Biochemist: The target is very short patch repair endonuclease, which nicks DNA at T:G mismatches. Its sequence is: MKKKKPLTRSQNMARIKSKNTKPEIYIRKLLYKMGYRYRVNYSRLPGTPDIFILKYNTAIFVNGCFWHRHENCKIATFPKTHAEYWEKKFRRNVERDIKVREKLFEMDISVITIWECEINKMQRNEEYKEKYLKILKDRIERVFNYEEEDISVQMEIAEESMQ

The starting design is a 90-residue minibinder: NALEQAKSYYSRRMAKMSAKRMFRWIDQYMIDLNHRFGNSKEINKKFEEQRKLAFEARNDKEKLKELFEEYLKLAYENPPNAREIFKLYK

Predicted starting complex, target first:
Amino acid sequence: MKKKKPLTRSQNMARIKSKNTKPEIYIRKLLYKMGYRYRVNYSRLPGTPDIFILKYNTAIFVNGCFWHRHENCKIATFPKTHAEYWEKKFRRNVERDIKVREKLFEMDISVITIWECEINKMQRNEEYKEKYLKILKDRIERVFNYEEEDISVQMEIAEESMQ
Amino acid sequence: NALEQAKSYYSRRMAKMSAKRMFRWIDQYMIDLNHRFGNSKEINKKFEEQRKLAFEARNDKEKLKELFEEYLKLAYENPPNAREIFKLYK
Repeated sequence: MKKKKPLTRSQNMARIKSKNTKPEIYIRKLLYKMGYRYRVNYSRLPGTPDIFILKYNTAIFVNGCFWHRHENCKIATFPKTHAEYWEKKFRRNVERDIKVREKLFEMDISVITIWECEINKMQRNEEYKEKYLKILKDRIERVFNYEEEDISVQMEIAEESMQ
Repeated sequence: NALEQAKSYYSRRMAKMSAKRMFRWIDQYMIDLNHRFGNSKEINKKFEEQRKLAFEARNDKEKLKELFEEYLKLAYENPPNAREIFKLYK
């Protein structure tokens, strides 16, 4: 049968990435209620977007803040043990994320990233959620809005990542 | 220097775009970068001002190029965003 090697803490953390996470399911339910239909874990595109909305040619990535290095975010802590391993691993992840976005743009595919901390705030603050979903809808449908309220939510998102 | 390399790289890419595509790319790039790198409140305000100006110029490729270069300078001057953005351009 299978033999298990002991894993370091860093190797165990690397295995946390999986499909159909709770944040992914939360976002998928919201998008479905909003009337969107989509493919999930769409491996035919660079980076295998968690959600791909064909009608709007839009790829959505639901990113864990720790793993994908959401800057200035309290969830994105840096492990104190095995720092060289984690630094190299995180650099690879960030570089991969950036290159995937570039490839998708070359294919004329819009990319939206939804961070774990944003999802957490949506779940605890209904006003934030409603504003977030309005902006998300506008981004998916490519509606450009300059109302101060919409801009304030973007600034709140940046400030929340500092929690 | 890395800022000039990034300017050259993106200038070549934008030369092939329609004004509509250029504006959309600039607008979404600014939003996603802001979300990913979590800049200070002051810097985020400057990014959003640039976003508004890009919309006003959405049909003017030359103005859009100028605005994006100003955005790159702002990002370059404000690490950590600058470090991650400019690592990809050789």

Where does it sit?

Structural biologist: Across a target helix bearing Ile98, Arg101, Glu102 and Phe105, extending to Arg139 and the loops around Glu71 and Phe144. The binder's second helix supplies much of the contact. All structures and binding effects here are computed, not measured at the bench.

Biochemist: Take N81G/I85Y, in binder helix 5. Neither Asn81 nor Ile85 touches the target steadily. How would you describe the impact on binding?

Structural biologist: Positive, most likely, and the predicted gain is large. Tyr85 rests against target Val94 and Ile98, while Gly81 grazes target Glu71. Binder Gln28 and Asp32 also gain hydrogen bonds. The larger ring plausibly reaches a hydrophobic patch that isoleucine misses, though either mutation could contribute. This becomes the running best, on which the next variant is built.

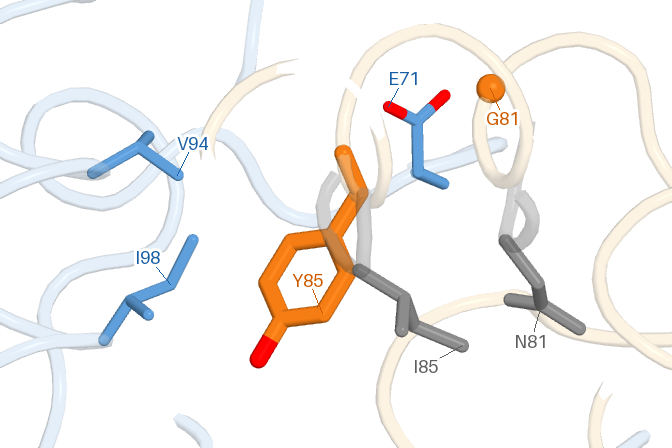
I85Y and N81G near target Glu71, Val94 and Ile98, with the old binder laid onto the new pose, old side chains gray, new ones orange and target residues blue. Here and below, any dashes link polar atoms that lie close in one sampled model; the description keeps to bonds found in a majority of the models.

Biochemist: Binder Asp32, in helix 2, forms salt bridges with target Arg101 and Arg139 and hydrogen-bonds to Thr113. Binder Asn44, in helix 3, contacts target Met155 and Glu159. Is D32N/N44L stronger, weaker or unchanged?

Structural biologist: Weaker, by prediction, so it is dropped. Asn32 merely leans on target Arg101, and Leu44 lies against target Gln154 and Met155. Removing a negative charge between arginines is the likely cost.

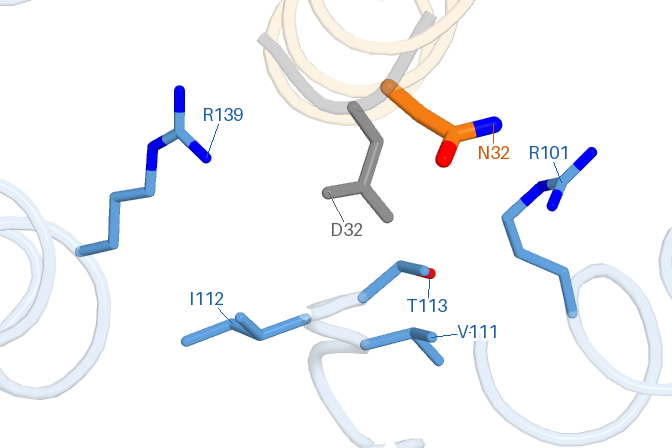
D32N beside target Arg101, Val111, Ile112, Thr113 and Arg139.

Biochemist: Binder Leu88, in helix 5, nestles among target Arg91, Val94, Glu95 and Ile98. Its loop neighbor Tyr89 touches target Ile98 and Glu102. True or false: L88M/Y89K and the running best bind about equally?

Structural biologist: False; the variant is predicted to bind far worse. No reliable arrangement emerges, so its contacts are unknown. Flexible methionine and charged lysine may cover the patch around target Ile98 poorly.

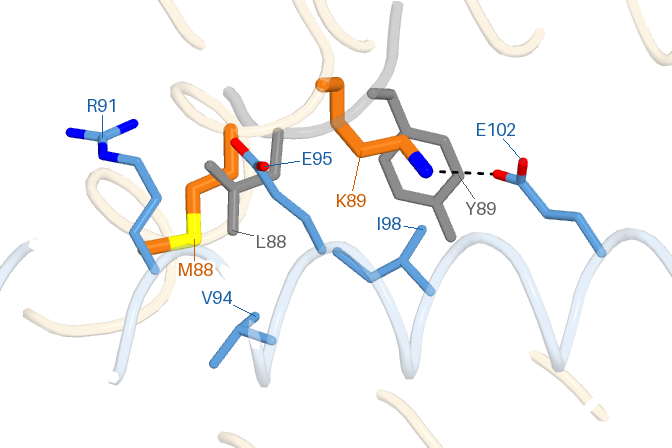
L88M and Y89K with target Arg91, Val94, Glu95, Ile98 and Glu102.

Biochemist: W25S/K45M/E48D/L88A changes that leucine too. Binder Trp25, in helix 2, meets target Phe105. In helix 3, Lys45 grazes target Met155, and Glu48 touches target Ile151 and Met155. How does this compare with the running best?

Structural biologist: It is expected to bind far worse. Ala88 loses target Arg91 and Val94, while Ser25 still reaches Phe105. Binder Met45 has no stable partner, and Asp48 only brushes target Met155. Shrinking tryptophan and leucine probably buries less hydrophobic surface.

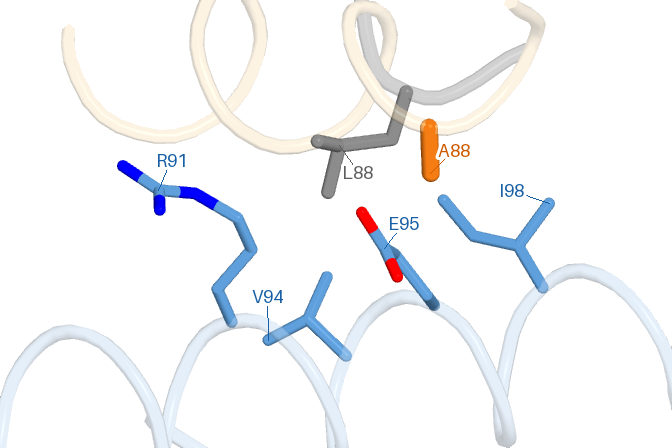
L88A facing target Arg91, Val94, Glu95 and Ile98.

Biochemist: In binder helix 2, Arg21 pairs with target Asp108, and His35 hydrogen-bonds to target His70 and Glu118. In helix 3, Asn44 contacts target Met155 and Glu159, and Phe55 meets target Phe144 and Tyr146. What does R21K/H35Q/N44Q/F55I do to the strength of the complex?

Structural biologist: Weakens it, in the prediction. The binder shifts. Lys21 keeps the salt bridge and Gln35 adds target Thr113 and Trp115, but Gln44 and Ile55 lose steady contact. Losing the aromatic packing at binder position 55 may outweigh the gains.

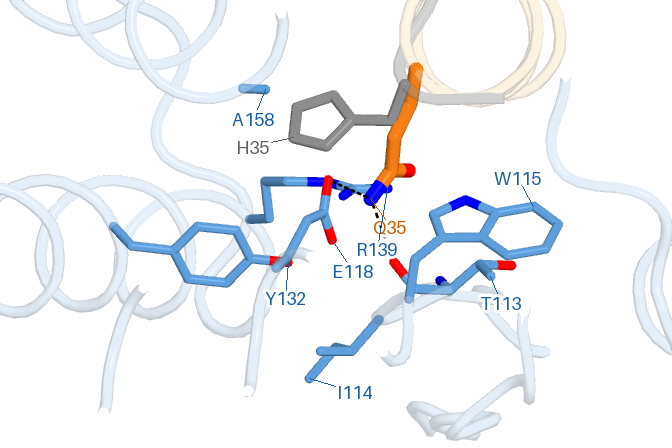
H35Q among target Thr113, Trp115, Glu118, Tyr132 and Arg139.

Biochemist: Y9E/D32P/E48A/L88F replaces binder Tyr9, in helix 1 against target Glu102, along with the arginine-pairing Asp32, Glu48 by target Met155, and Leu88 by target Val94. Does it do anything to binding at all?

Structural biologist: Yes, it greatly weakens predicted binding, leaving no trustworthy placement. Proline probably disrupts helix 2 while removing its acid, and Glu9 may repel target Glu102, but the effects cannot be separated.

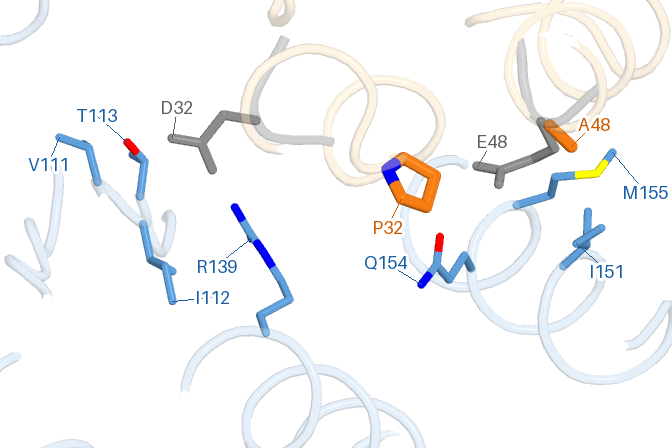
D32P and E48A, laid onto the earlier design's pose, near target Thr113, Arg139, Ile151 and Met155.

Biochemist: N44Q/P79S/Y89L alters binder Asn44, by target Met155 and Glu159, and two binder loop residues: Pro79, which grazes target Asn72, and Tyr89, on target Ile98 and Glu102. How would you describe its impact?

Structural biologist: Positive, according to the prediction, making this the running best. Gln44 touches target Glu159, Ser79 brushes target Glu71, and Leu89 keeps target Ile98. Binder Gly81 gains a backbone hydrogen bond to that Glu71. Replacing proline may let the loop settle, and leucine seems sufficient for the hydrophobic patch, but no mutation earns the credit alone.

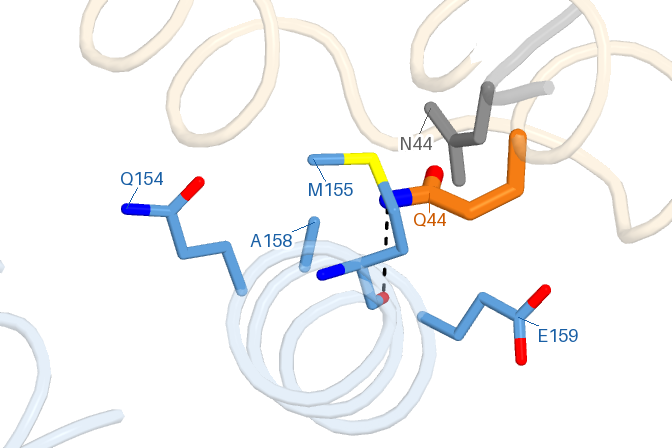
N44Q near target Gln154, Met155, Ala158 and Glu159.

Biochemist: Binder Arg13, in helix 1, now pairs with target Glu102, while Ser40, in a loop, has no steady partner. Phe55 and Leu88 occupy their aromatic and hydrophobic patches. Sort R13Q/S40A/F55D/L88V: stronger binder, weaker binder or no change?

Structural biologist: Weaker binder, as modelled. The pose moves, Gln13 hardly reaches target Glu102, and neither Ala40 nor Asp55 holds a contact. Val88 touches target Glu95 and Ile98 but misses Arg91 and Val94. Reduced packing at binder positions 55 and 88 is a reasonable explanation.

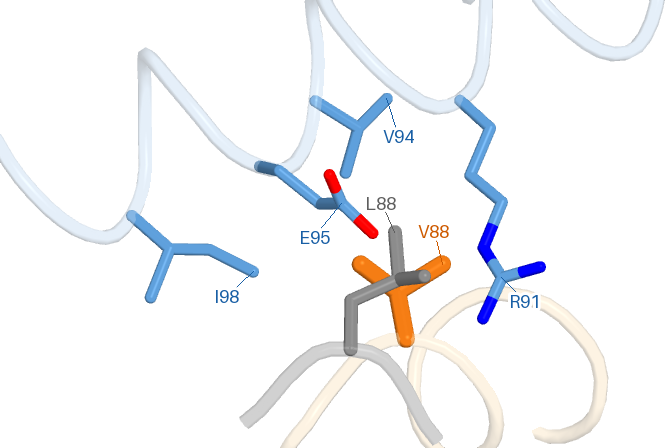
L88V beside target Arg91, Val94, Glu95 and Ile98.

Biochemist: Binder Arg36, in helix 2, hydrogen-bonds to the backbone of target His68 and Glu71 and lies against Trp115. Binder Phe47, in helix 3, has no steady target contact. I claim R36F/F47L binds about as well as the running best. True or false?

Structural biologist: False; computed binding is far worse. In a shifted pose, Phe36 touches target Arg101 and Trp115 without those hydrogen bonds, and Leu47 stays off the target. A phenyl ring cannot replace arginine's polar interactions, and F47L may also disturb the binder's own fold.

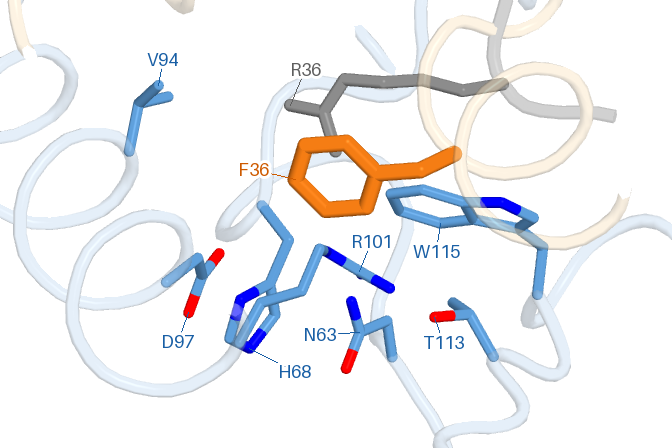
R36F among target His68, Asp97, Arg101 and Trp115.

Biochemist: Consider R13L/Q28E/I31V/H35Q. Binder Arg13 pairs with target Glu102. In helix 2, Gln28 and Ile31 contact target Arg139, and His35 contacts target His70, Glu118 and Tyr132. How does the variant compare?

Structural biologist: It is predicted to bind better, and becomes the running best. The binder repositions, with Glu28 forming a salt bridge to target Arg101 and a hydrogen bond to the Val111 backbone. Leu13 covers target Glu102 and Phe105, Val31 keeps target Arg139, and Gln35 adds target Thr113 and Trp115. Charge pairing and packing may both help. H35Q also appears in an earlier losing variant, so it guarantees nothing.

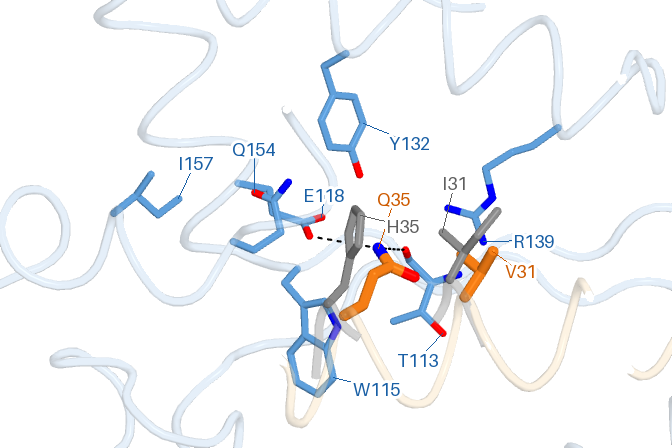
H35Q and I31V with target Thr113, Trp115, Glu118, Tyr132 and Arg139.

Biochemist: Binder Phe37, in helix 2, rests on target Glu71. Phe47 remains off the interface, and Leu88 sits by target Val94 and Ile98. What does F37W/F47G/L88F do to the complex?

Structural biologist: Weakens it greatly, the prediction says. The pose changes and Trp37 only skims target Glu71, although Phe88 keeps all of leucine's partners. Those contacts hardly explain so large a drop. Glycine may destabilize helix 3, or the bigger rings may fit poorly.

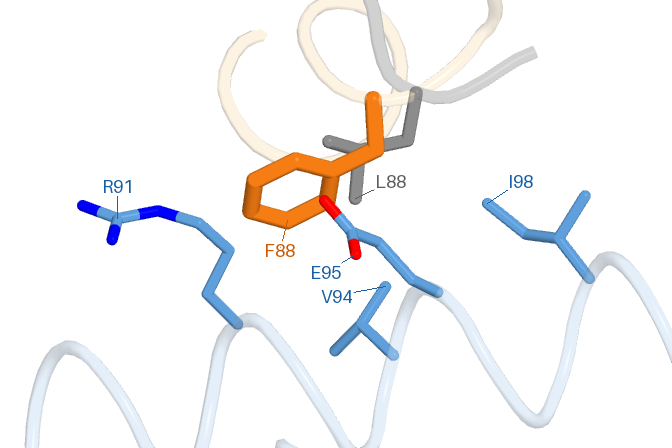
L88F against target Arg91, Val94, Glu95 and Ile98.

Biochemist: Binder Tyr9, loop residue Met17, and helix 2 residues Phe23 and Phe37 touch target Glu102, Phe105, Phe144 and Glu71, respectively. Does Y9A/M17V/F23V/F37G affect binding at all?

Structural biologist: Yes, expected binding falls sharply, and no dependable pose appears. Every replacement is smaller, so the binder probably loses packing at several separate patches at once.

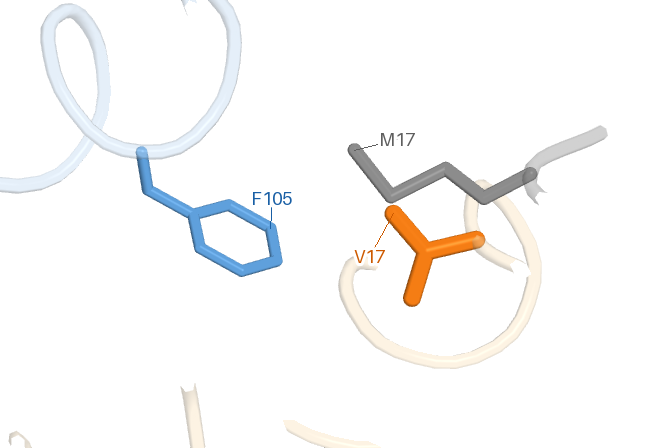
M17V next to target Phe105.

Biochemist: Binder Leu13 covers target Glu102 and Phe105, and binder Val31 touches target Arg139. How would you describe the impact of L13F/V31D?

Structural biologist: Negative, as predicted. Asp31 gains a salt bridge to target Arg139, but the binder shifts and Phe13 misses target Phe105. Binder Arg12 and Arg21 lose their bridges to target Glu102 and Asp108. The new ion pair apparently fails to repay those losses.

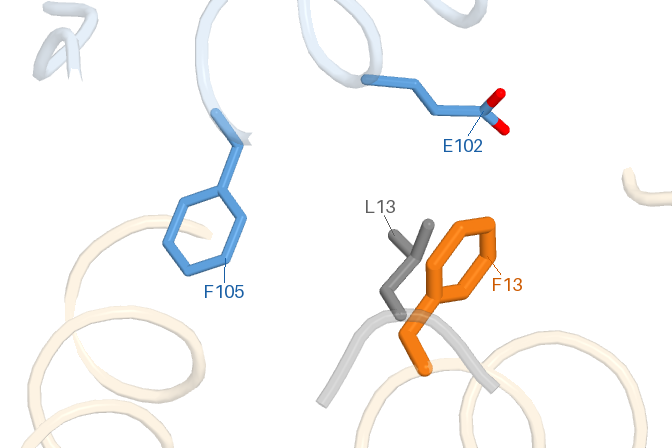
L13F beside target Glu102 and Phe105.

Biochemist: Binder Tyr9 hydrogen-bonds to target Glu102, and binder Phe55 lies against target Phe144 and Tyr146. Where does Y9L/F55T belong: stronger, weaker or unchanged?

Structural biologist: Weaker, by a wide predicted margin. Leu9 has no hydroxyl and scarcely meets target Glu102, while Thr55 retains only target Tyr146. Both the lost hydrogen bond and the lost aromatic packing probably matter.

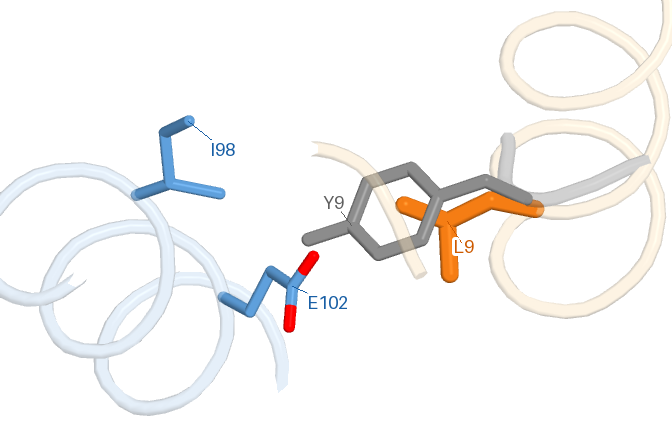
Y9L near target Ile98 and Glu102.

Biochemist: In L13R/F37L/E48N/L88A, the binder gives up Leu13 on target Glu102 and Phe105, Phe37 on target Glu71, Leu88 on the hydrophobic patch, and Glu48, now without a steady partner. How does it compare with the running best?

Structural biologist: Its modelled binding is worse. In an altered pose, binder Arg13, Leu37 and Asn48 contact target Glu102, Asn72 and Glu148, respectively, but Ala88 only grazes target Glu95 and Ile98. Lost leucine packing is a plausible cause, consistent with the earlier variant containing L88A.

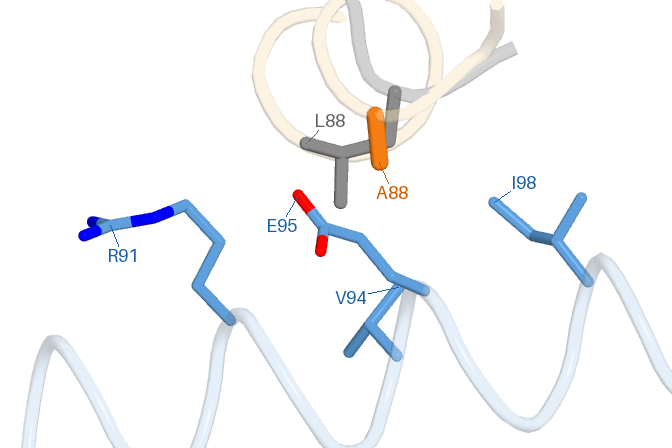
L88A with target Arg91, Val94, Glu95 and Ile98.

Biochemist: Which design ranks highest overall?

Structural biologist: The one combining N81G/I85Y, N44Q/P79S/Y89L and R13L/Q28E/I31V/H35Q. It is predicted to bind far better than the start, with a confidently modelled interface. Its sequence is: NALEQAKSYYSRLMAKMSAKRMFRWIDEYMVDLNQRFGNSKEIQKKFEEQRKLAFEARNDKEKLKELFEEYLKLAYENSPGAREYFKLLK

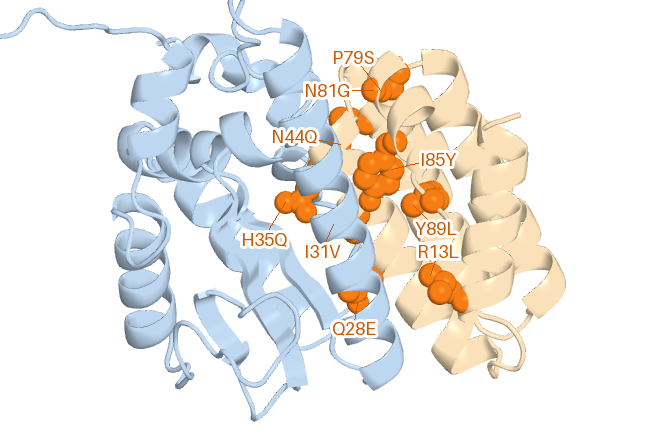
The whole final complex, with the target pale blue, the binder pale orange and side chains that differ from the start as orange spheres.

Biochemist: So what does this target want from a binder?

Structural biologist: The predictions favor a polar center on binder helix 2. Acids at 28 and 32 face target Arg101, Gln35 and Arg36 combine hydrogen bonding with packing against target Trp115, and basic residues at 21 and 24 meet target Asp108.

Around it, they favor hydrophobic cover: binder Tyr85, Leu88 and Leu89 over the target's Val94 and Ile98 patch; binder Leu13, Met17 and Trp25 around target Phe105; and binder Phe23 and Phe55 against target Phe144. At the edges, binder Tyr9 hydrogen-bonds to target Glu102, and the small Ser79 and Gly81 to target Glu71.

They disfavor shrinking the large hydrophobic side chains, removing the acid at 32 or the arginine at 36, and putting proline or glycine in the middle of a helix. Every variant replacing binder Phe55 or Leu88 ranks lower. Since the mutations come in groups, each single-position preference remains an inference.